Minibinder interface with the pyridoxal phosphate homeostasis protein from Eubacteriales

A surface rich in lysine, arginine and glutamate is hard to bind, because each charged group that a binder covers gives up water and needs a suitable partner in return. The site on the pyridoxal phosphate homeostasis protein from Eubacteriales posed this problem to a 64-residue minibinder, with charged and nonpolar groups scattered over helices, strands and loops. All structures and outcomes here were computed, and none was confirmed by experiment.

Target sequence: MTERISKSAEETTLEDIKLNYTAIKQNIAEAMDKAGRCDTVRIMAVTKTVPCEKINYAESLGIDLLGENRVQEFLGKYENYSEKSEIHFIGGLQKNKVKYIIDKVSMIHSVDSVELAAEIDRRAGSHGLVKDILLEINIGGEESKGGIAPSELIETAKAVSGLENVRIRGLMTIPPVNCDEKYFASMQELFENSKQKYSFLSGMDTLSMGMSGDYATAVKYGSTLVRIGSGLFGYRNYSKI

Starting binder sequence: VSEEEGLSPRELRRLRKARRAAGLGGDEENERLYAEIMNKPSDDPHHPNSPWTPEQIAEYDYTN

In silico complex, binder last:
């Protein structure tokens, strides 16, 4: 068994990406087994700052789900992607940028207001689409972060459910850095209680949480989709300015 | 535009790329939007003249 390697993005080779992906699959399988889970957990490759060569290689390994954070970067890269991957938008999305991506992604994770959902609805309708969305929850309560307060989820979701060209598929969160497990437990509780109590949310099937440093913990608490950037592609070196 | 009807997302991407590479007319709205967004400055705060500290850039990248 080759040792898992933590390297900068510049140092991360294609072979490193293969080893990283193998380790991530194993760690998820182990976390699911320990939690008694028999369902599926999707692995999303987070592509921000990653050159197309490395993305295309990850796709050749069997990754079929990409997460895009930045509209300009995405539009400059995606036509050079070599495979038929499903693409989600997971970064903060300003209303004036919805038009650039509405017909290029199948799901938007970062919906944190009725106003944003309404713009997505309008643009999806113009294209004859119904756009899948996740509602982003500010589970940590950090005022500097986006996301819907947990106490406001149901009111927001009810307003959004009235829009004809969006469909709520679940929830997403970006918890505090190095967060306590309690935040994942809280997301699981919110997700499951919302589905059970409100029939218009009973069809939610996606809980997007867990990133490179905490995806195994997120799986323990019912994550259905983990978003892996540096765990696949290496970390960004911020000292080089 | 009937030749785009029924195409998968990947097939549409390949068609548009081929049209652009060949200099043939294609989805004019997509080409306009592409040109518009690509004329804007990069929104990546990790650049030589950034007013942000490395820690601020890392925090930005955590959520963005």

In the starting model, the binder's first helix lay near target Tyr78 and Glu79, its second against target Gln72, Leu75 and Tyr100, and its third by target Ile174 and Tyr238. Each variant was compared with the parent sequence, meaning the best design up to that point.

If p.Glu59Arg is tested, it should come out ahead of the starting sequence. Binder Glu59, in the third helix, had only grazed target Lys145, whereas arginine formed a salt bridge with target Glu136, suggesting that a long, positive side chain suited this spot. The binder's central loop also gained backbone hydrogen bonds to target Gln72, although its His46 lost contact with target Arg236 and Ile241. This variant became the parent sequence.

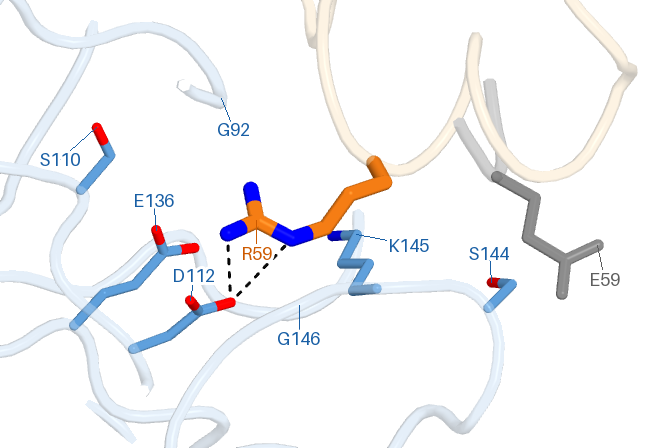
Overlay of p.Glu59Arg near target Glu136 and Lys145, with the old side chain gray, the new one orange and target residues blue. These views use one predicted model apiece and draw its polar contacts as dashes; only those that persist from model to model count as bonds in the text.

The p.Thr63Ile variant's predicted binding paralleled that of the parent sequence. Near the binder's C terminus, threonine had brushed target Lys48 and Met211, while isoleucine rested against target Ile174. The new nonpolar contact brought no evident benefit, and threonine was retained.

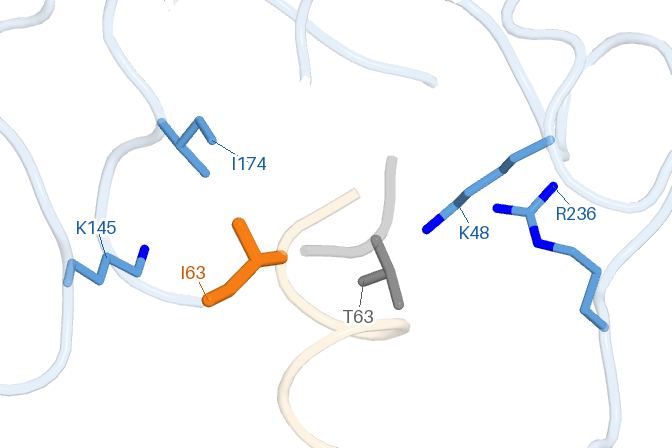
The p.Thr63Ile site with target Lys48, Lys145, Ile174 and Arg236.

Upon p.Pro9Asn, the complex was predicted to form less readily. Proline in the binder's first helix had nestled against target Asp103, Lys104 and Val105. Asparagine instead hydrogen-bonded to target Tyr78 and the backbone of Ser82 and Ser85, and the binder shifted, losing the backbone bond from its Gly6 to target His127. The new polar contacts apparently did not repay the lost fit, so proline stayed.

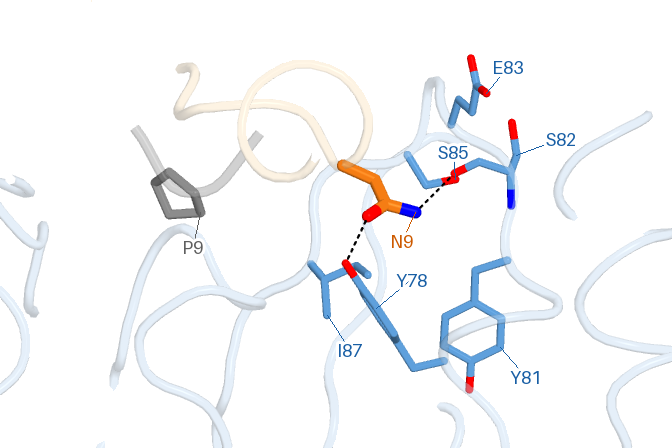
Overlay of p.Pro9Asn beside target Tyr78, Ser82, Glu83 and Ser85.

With the parent sequence as the baseline, p.Tyr62Phe left predicted affinity about the same. Tyrosine in the binder's third helix had leaned on target Ile174, while phenylalanine lay against target Lys145, Pro175, Pro176 and Val177. The hydroxyl seemed dispensable, but the mutation was not adopted.

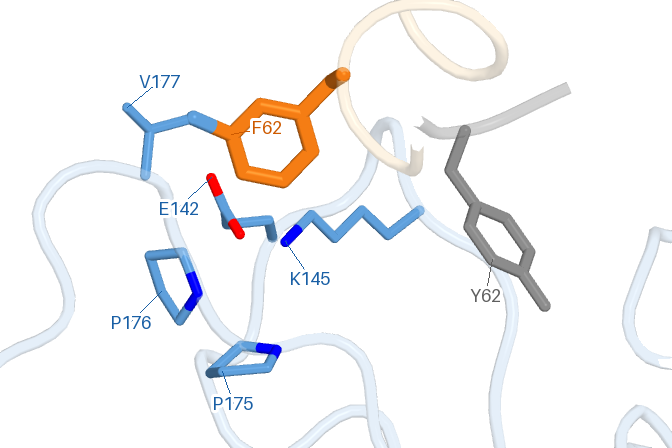
Overlay of p.Tyr62Phe near target Lys145, Pro175, Pro176 and Val177.

When p.Leu33Trp/p.Asp43Leu was applied, modelled binding weakened sharply. Binder Leu33, in the second helix, had touched target Tyr100, and binder Asp43, in the central loop, had lain against target Arg70 and hydrogen-bonded to Gln72. The variant could not be placed reliably and was dropped. Either the bulk of tryptophan or the loss of a polar loop residue could have been responsible.

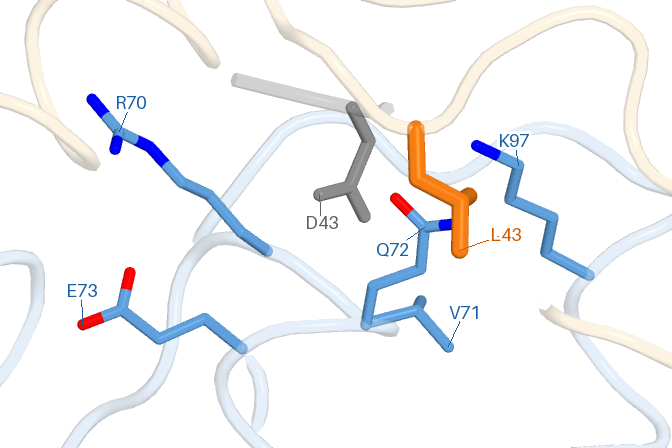
The p.Asp43Leu mutation laid onto the earlier pose, near target Arg70 and Gln72.

If p.Arg13Met/p.Met38Phe is tested, it should fall far behind the parent sequence. Arg13, in the binder's first helix, had hydrogen-bonded to the target backbone at Tyr78, Tyr81 and Ser82, which a methionine side chain cannot reproduce. Met38, in its second helix, had fitted against target Gln72 and Leu75, where a rigid ring might sit poorly. No dependable arrangement emerged, neither mutation could be singled out, and both were discarded.

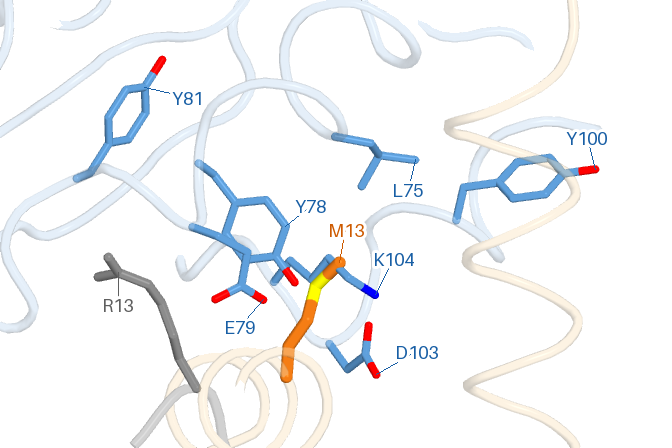
The p.Arg13Met mutation laid onto the earlier pose, near target Tyr78, Glu79 and Tyr81.

The p.Lys40Arg/p.Asp44Asn variant greatly underperformed the parent sequence in predicted binding. In the binder's central loop, Lys40 had bonded through its backbone to target Gln72, and Asp44 had formed a salt bridge with target Arg70. Removing that negative charge was a plausible cause, but the mutations came together and the variant's position on the target was uncertain. Neither was kept.

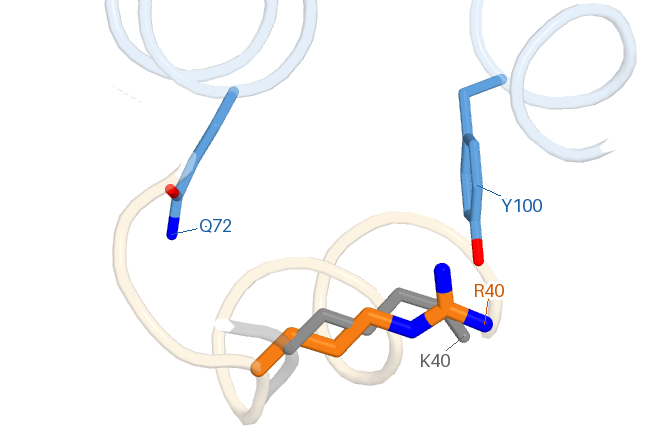
The p.Lys40Arg site with target Gln72 and Tyr100.

Upon p.Glu36Tyr, the complex was expected to form far less readily. Glutamate in the binder's second helix had paired with target Lys99 while hydrogen-bonding to and resting against target Tyr100. Tyrosine, larger and uncharged, could not supply that salt bridge. The variant yielded no trustworthy binding geometry and was set aside.

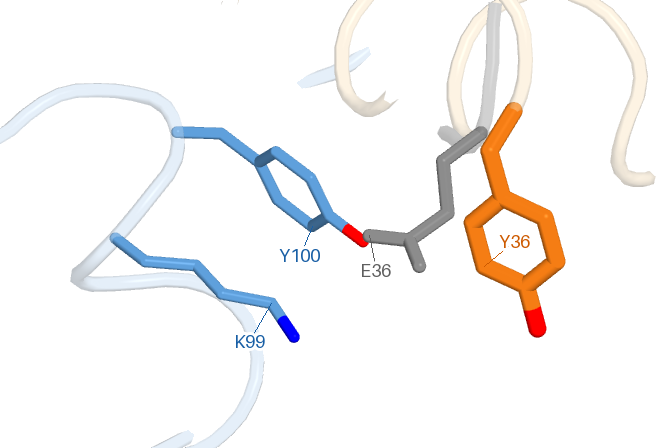
The p.Glu36Tyr site with target Lys99 and Tyr100.

Relative to the parent sequence, p.Met38Gly greatly lowered computed affinity. The binder's methionine had covered target Gln72 and Leu75, whereas glycine made no consistent contact, and binder Arg13 also changed partners. Lost nonpolar packing and glycine's tendency to loosen helices may both have contributed. Methionine was retained.

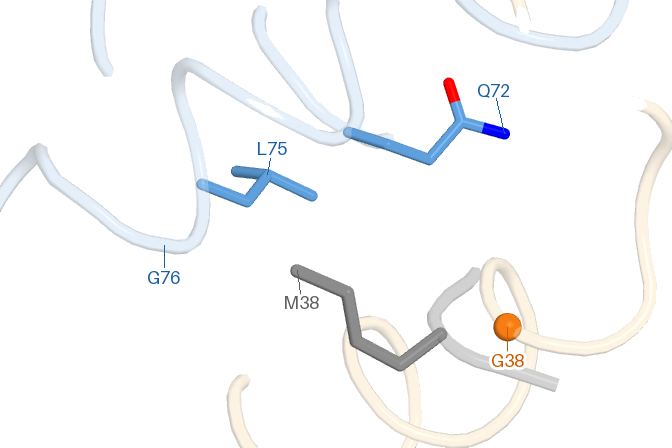
The p.Met38Gly site with target Gln72, Leu75 and Gly76.

When p.Asn64Trp was applied, modelled binding persisted almost unchanged. The binder's last residue gave up a hydrogen bond to target Arg236, and the indole only skimmed target Tyr238. Neither side chain appeared to contribute much, and the parent sequence stood.

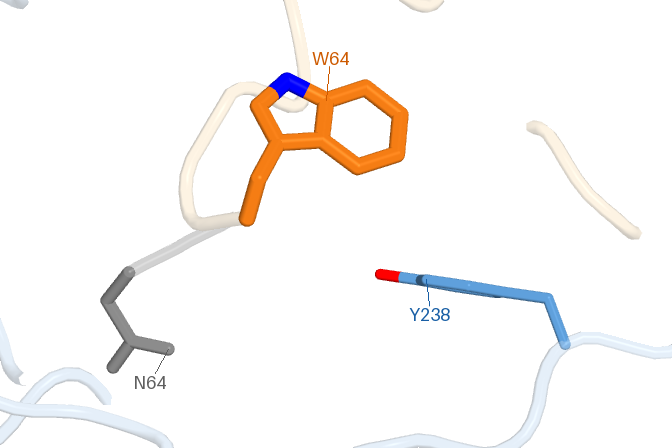
Overlay of p.Asn64Trp beside target Tyr238.

If p.Glu36Ala is tested, it should come out far behind the parent sequence. Alanine removed the binder carboxylate that had engaged target Lys99 and Tyr100, and the complex could not be modelled with confidence. Since small and large replacements both fared badly, the missing acid was a likelier explanation than crowding. Glutamate stayed.

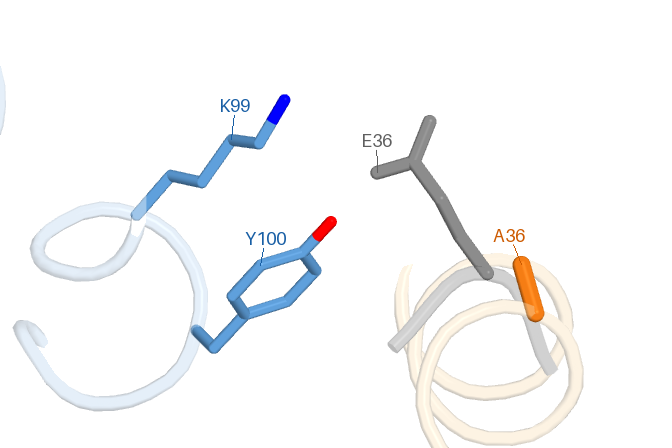
The p.Glu36Ala site with target Lys99 and Tyr100.

The p.Tyr62Arg/p.Asn64Asp variant far outperformed the parent sequence in predicted binding. Binder residue 62 moved from target Ile174 to Val177. Binder Asp64 held target Arg236 through its own backbone, lay against target Met211, and hydrogen-bonded to the target backbone at Ser212, Gly229 and Ser230 as well as to the serine side chains. Backbone amides and hydroxyls make a good nest for an anion, so aspartate offered a plausible explanation, although it was never tried alone. Binder Asp43 also gained a salt bridge with target Arg70. Both mutations entered the parent sequence.

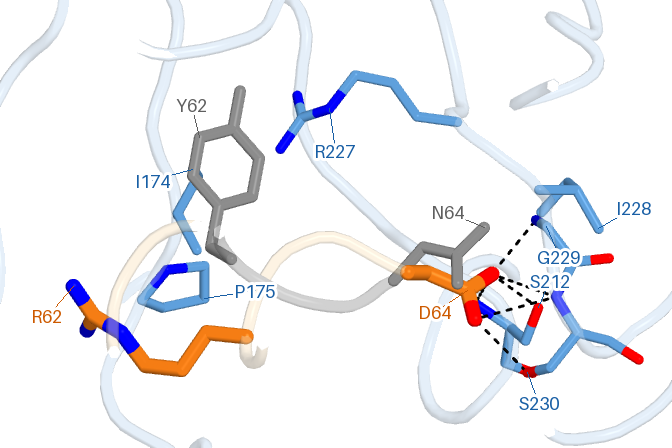
The p.Tyr62Arg/p.Asn64Asp sites with target Ile174, Ser212, Gly229 and Ser230.

With this new parent sequence as the baseline, p.Glu5Asp/p.His46Lys lowered predicted affinity steeply. Binder residue 5, near the N terminus, made only glancing contact with target His127 in either form. In the central loop, binder His46 had rested on target Tyr238, which lysine scarcely reached. Binder Asp43 also lost its salt bridge, and binder Arg59 its contacts with target Ile90 and Ile174, suggesting a disturbance beyond the mutated sites. The pair was discarded.

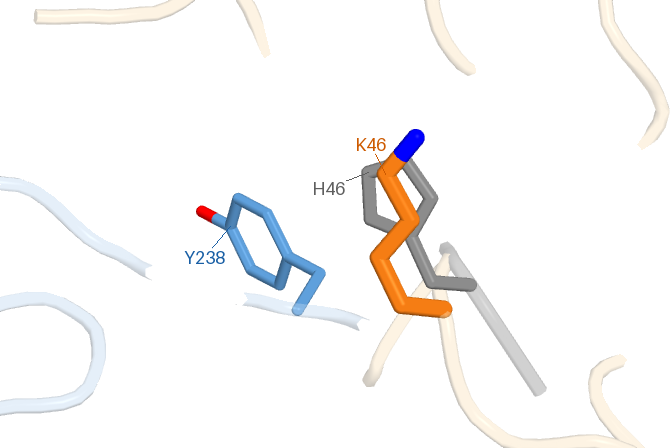
The p.His46Lys site with target Tyr238.

When p.Arg59Tyr was applied, modelled binding weakened greatly. The binder's arginine had paired with target Glu136, hydrogen-bonded to the backbone of target Ile90 and lain along target Gly91 and Ile174. Tyrosine instead bonded to target Asp112 and touched target Lys145 and Gly146. Like the earlier comparison with glutamate, this pointed to the value of a positive group reaching Glu136. Arginine was kept.

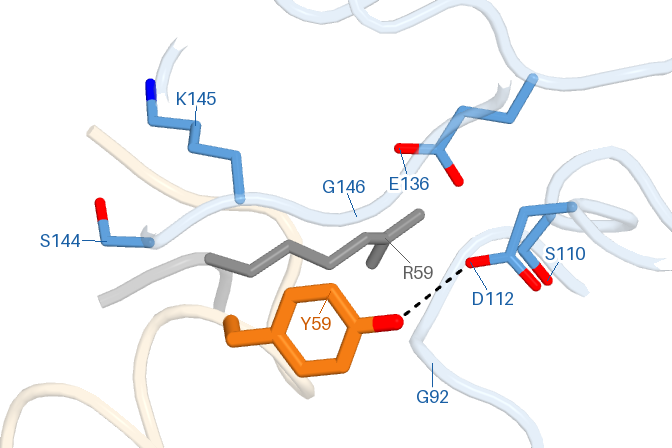
The p.Arg59Tyr site with target Asp112, Glu136, Lys145 and Gly146.

If p.Ile37Val is tested, it should come out level with the parent sequence. Isoleucine in the binder's second helix had contacted target Gln72, Lys97 and Tyr100. Valine exchanged Lys97 for target Val71 and Leu75 and preserved the backbone hydrogen bond to Gln72, apparently an even trade. It was not carried forward.

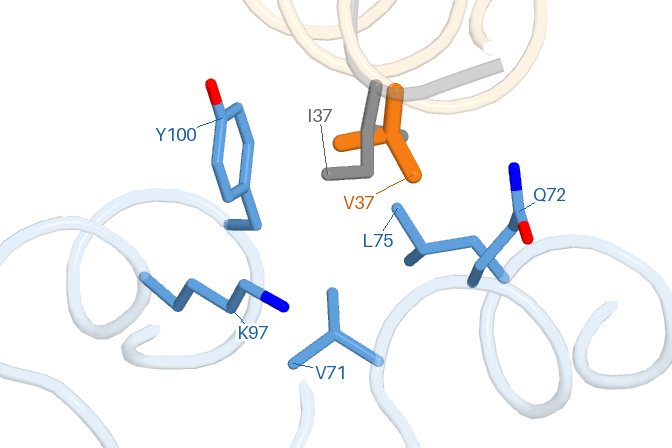
The p.Ile37Val site with target Val71, Gln72, Leu75 and Tyr100.

The p.Ile37Ala variant's computed binding matched that of the parent sequence. Alanine still touched target Tyr100 and kept the backbone bond to target Gln72. That bond survived with all three side chains and may have mattered more than their size. Isoleucine remained.

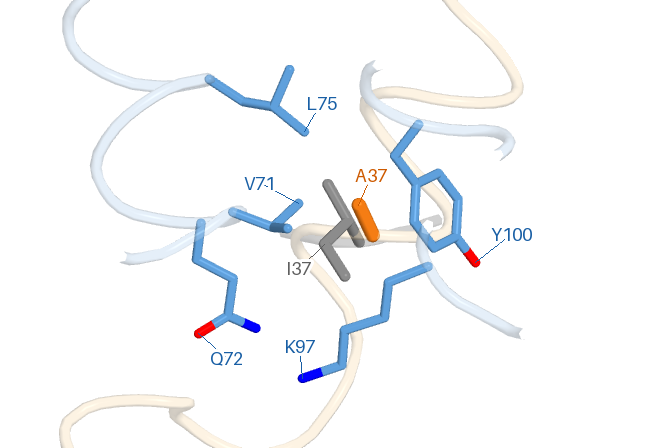
The p.Ile37Ala site with target Gln72, Lys97 and Tyr100.

Upon p.Ser42Thr/p.Thr63Ile, the complex was predicted to form much less readily. Ser42, in the binder's central loop, had only brushed target Arg70 and Gln72, while binder Thr63 had bonded through its backbone to target Lys48. The variant found no reliable placement, and these contacts did not explain so large a loss. Although p.Thr63Ile had been neutral alone, both its neighbours had since changed, so the effect could not be assigned to p.Ser42Thr. Neither was adopted.

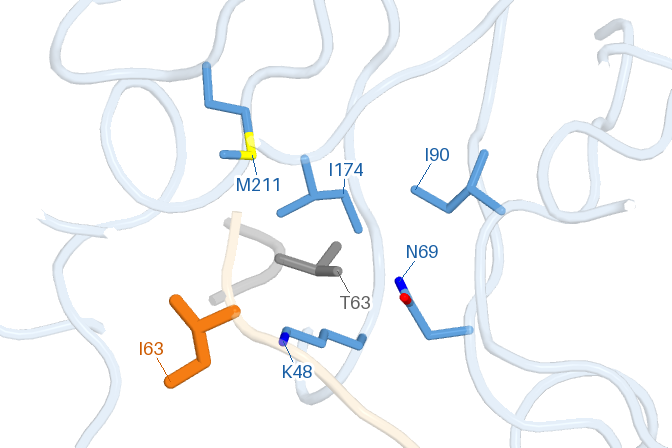
The p.Thr63Ile mutation laid onto the earlier pose, near target Lys48, Ile174 and Met211.

Against the parent sequence, p.Arg10Lys/p.Arg59Gly lowered expected affinity. Lysine in the binder's first helix preserved the hydrogen bond to the backbone of target Lys84 and added contact with target Glu86. Binder Gly59 made no lasting contact, forfeiting the salt bridge to target Glu136. That loss was the likelier cause, though not isolated here, and the pair was dropped.

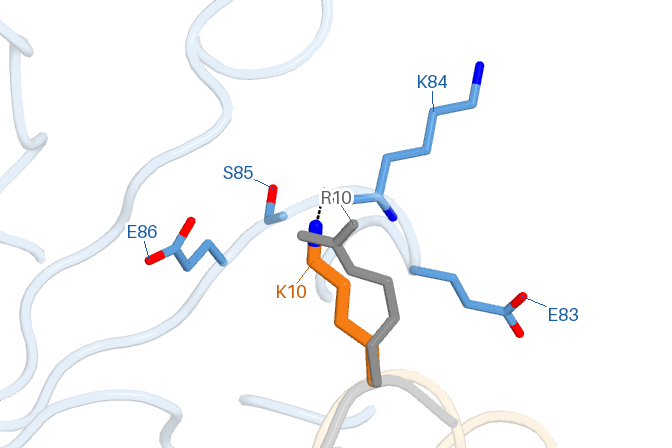
The p.Arg10Lys site with target Glu83, Lys84, Ser85 and Glu86.

The best design overall was p.Glu59Arg/p.Tyr62Arg/p.Asn64Asp, which had a confidently modelled interface and was predicted to bind far better than the starting sequence.

Final binder sequence: VSEEEGLSPRELRRLRKARRAAGLGGDEENERLYAEIMNKPSDDPHHPNSPWTPEQIARYDRTD

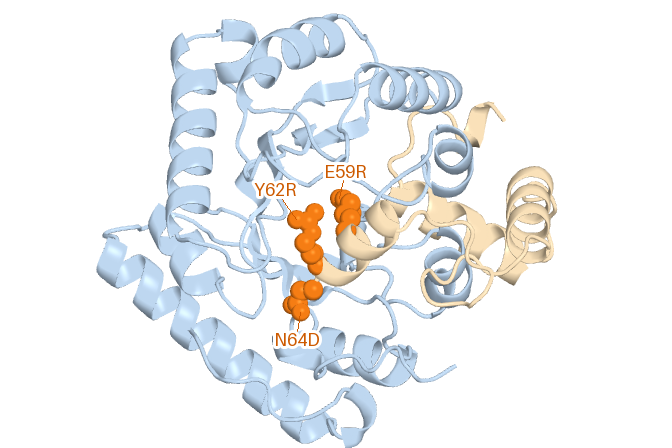
The whole final complex, with the target pale blue, the binder pale orange and side chains that differ from the start as orange spheres.

For this target, the predictions favored specifically placed charges: arginine at binder position 59 facing target Glu136, glutamate at 36 facing target Lys99 and Tyr100, and aspartate at 64 among target Ser212, Gly229 and Ser230, the last supported only together with arginine at 62. They also favored nonpolar packing from binder Met38 against target Gln72 and Leu75, and from binder Pro9 near target Val105. Paired mutations suggested, less firmly, preserving binder Arg13 and the central loop with its acids near target Arg70. Binder position 37 tolerated smaller nonpolar residues, while more hydrophobic residues at 62, 63 or 64 gained nothing. The changes to avoid, by these predictions, were removing the charge at 36 or 59, stripping the side chain from 38, and replacing proline at 9 with asparagine.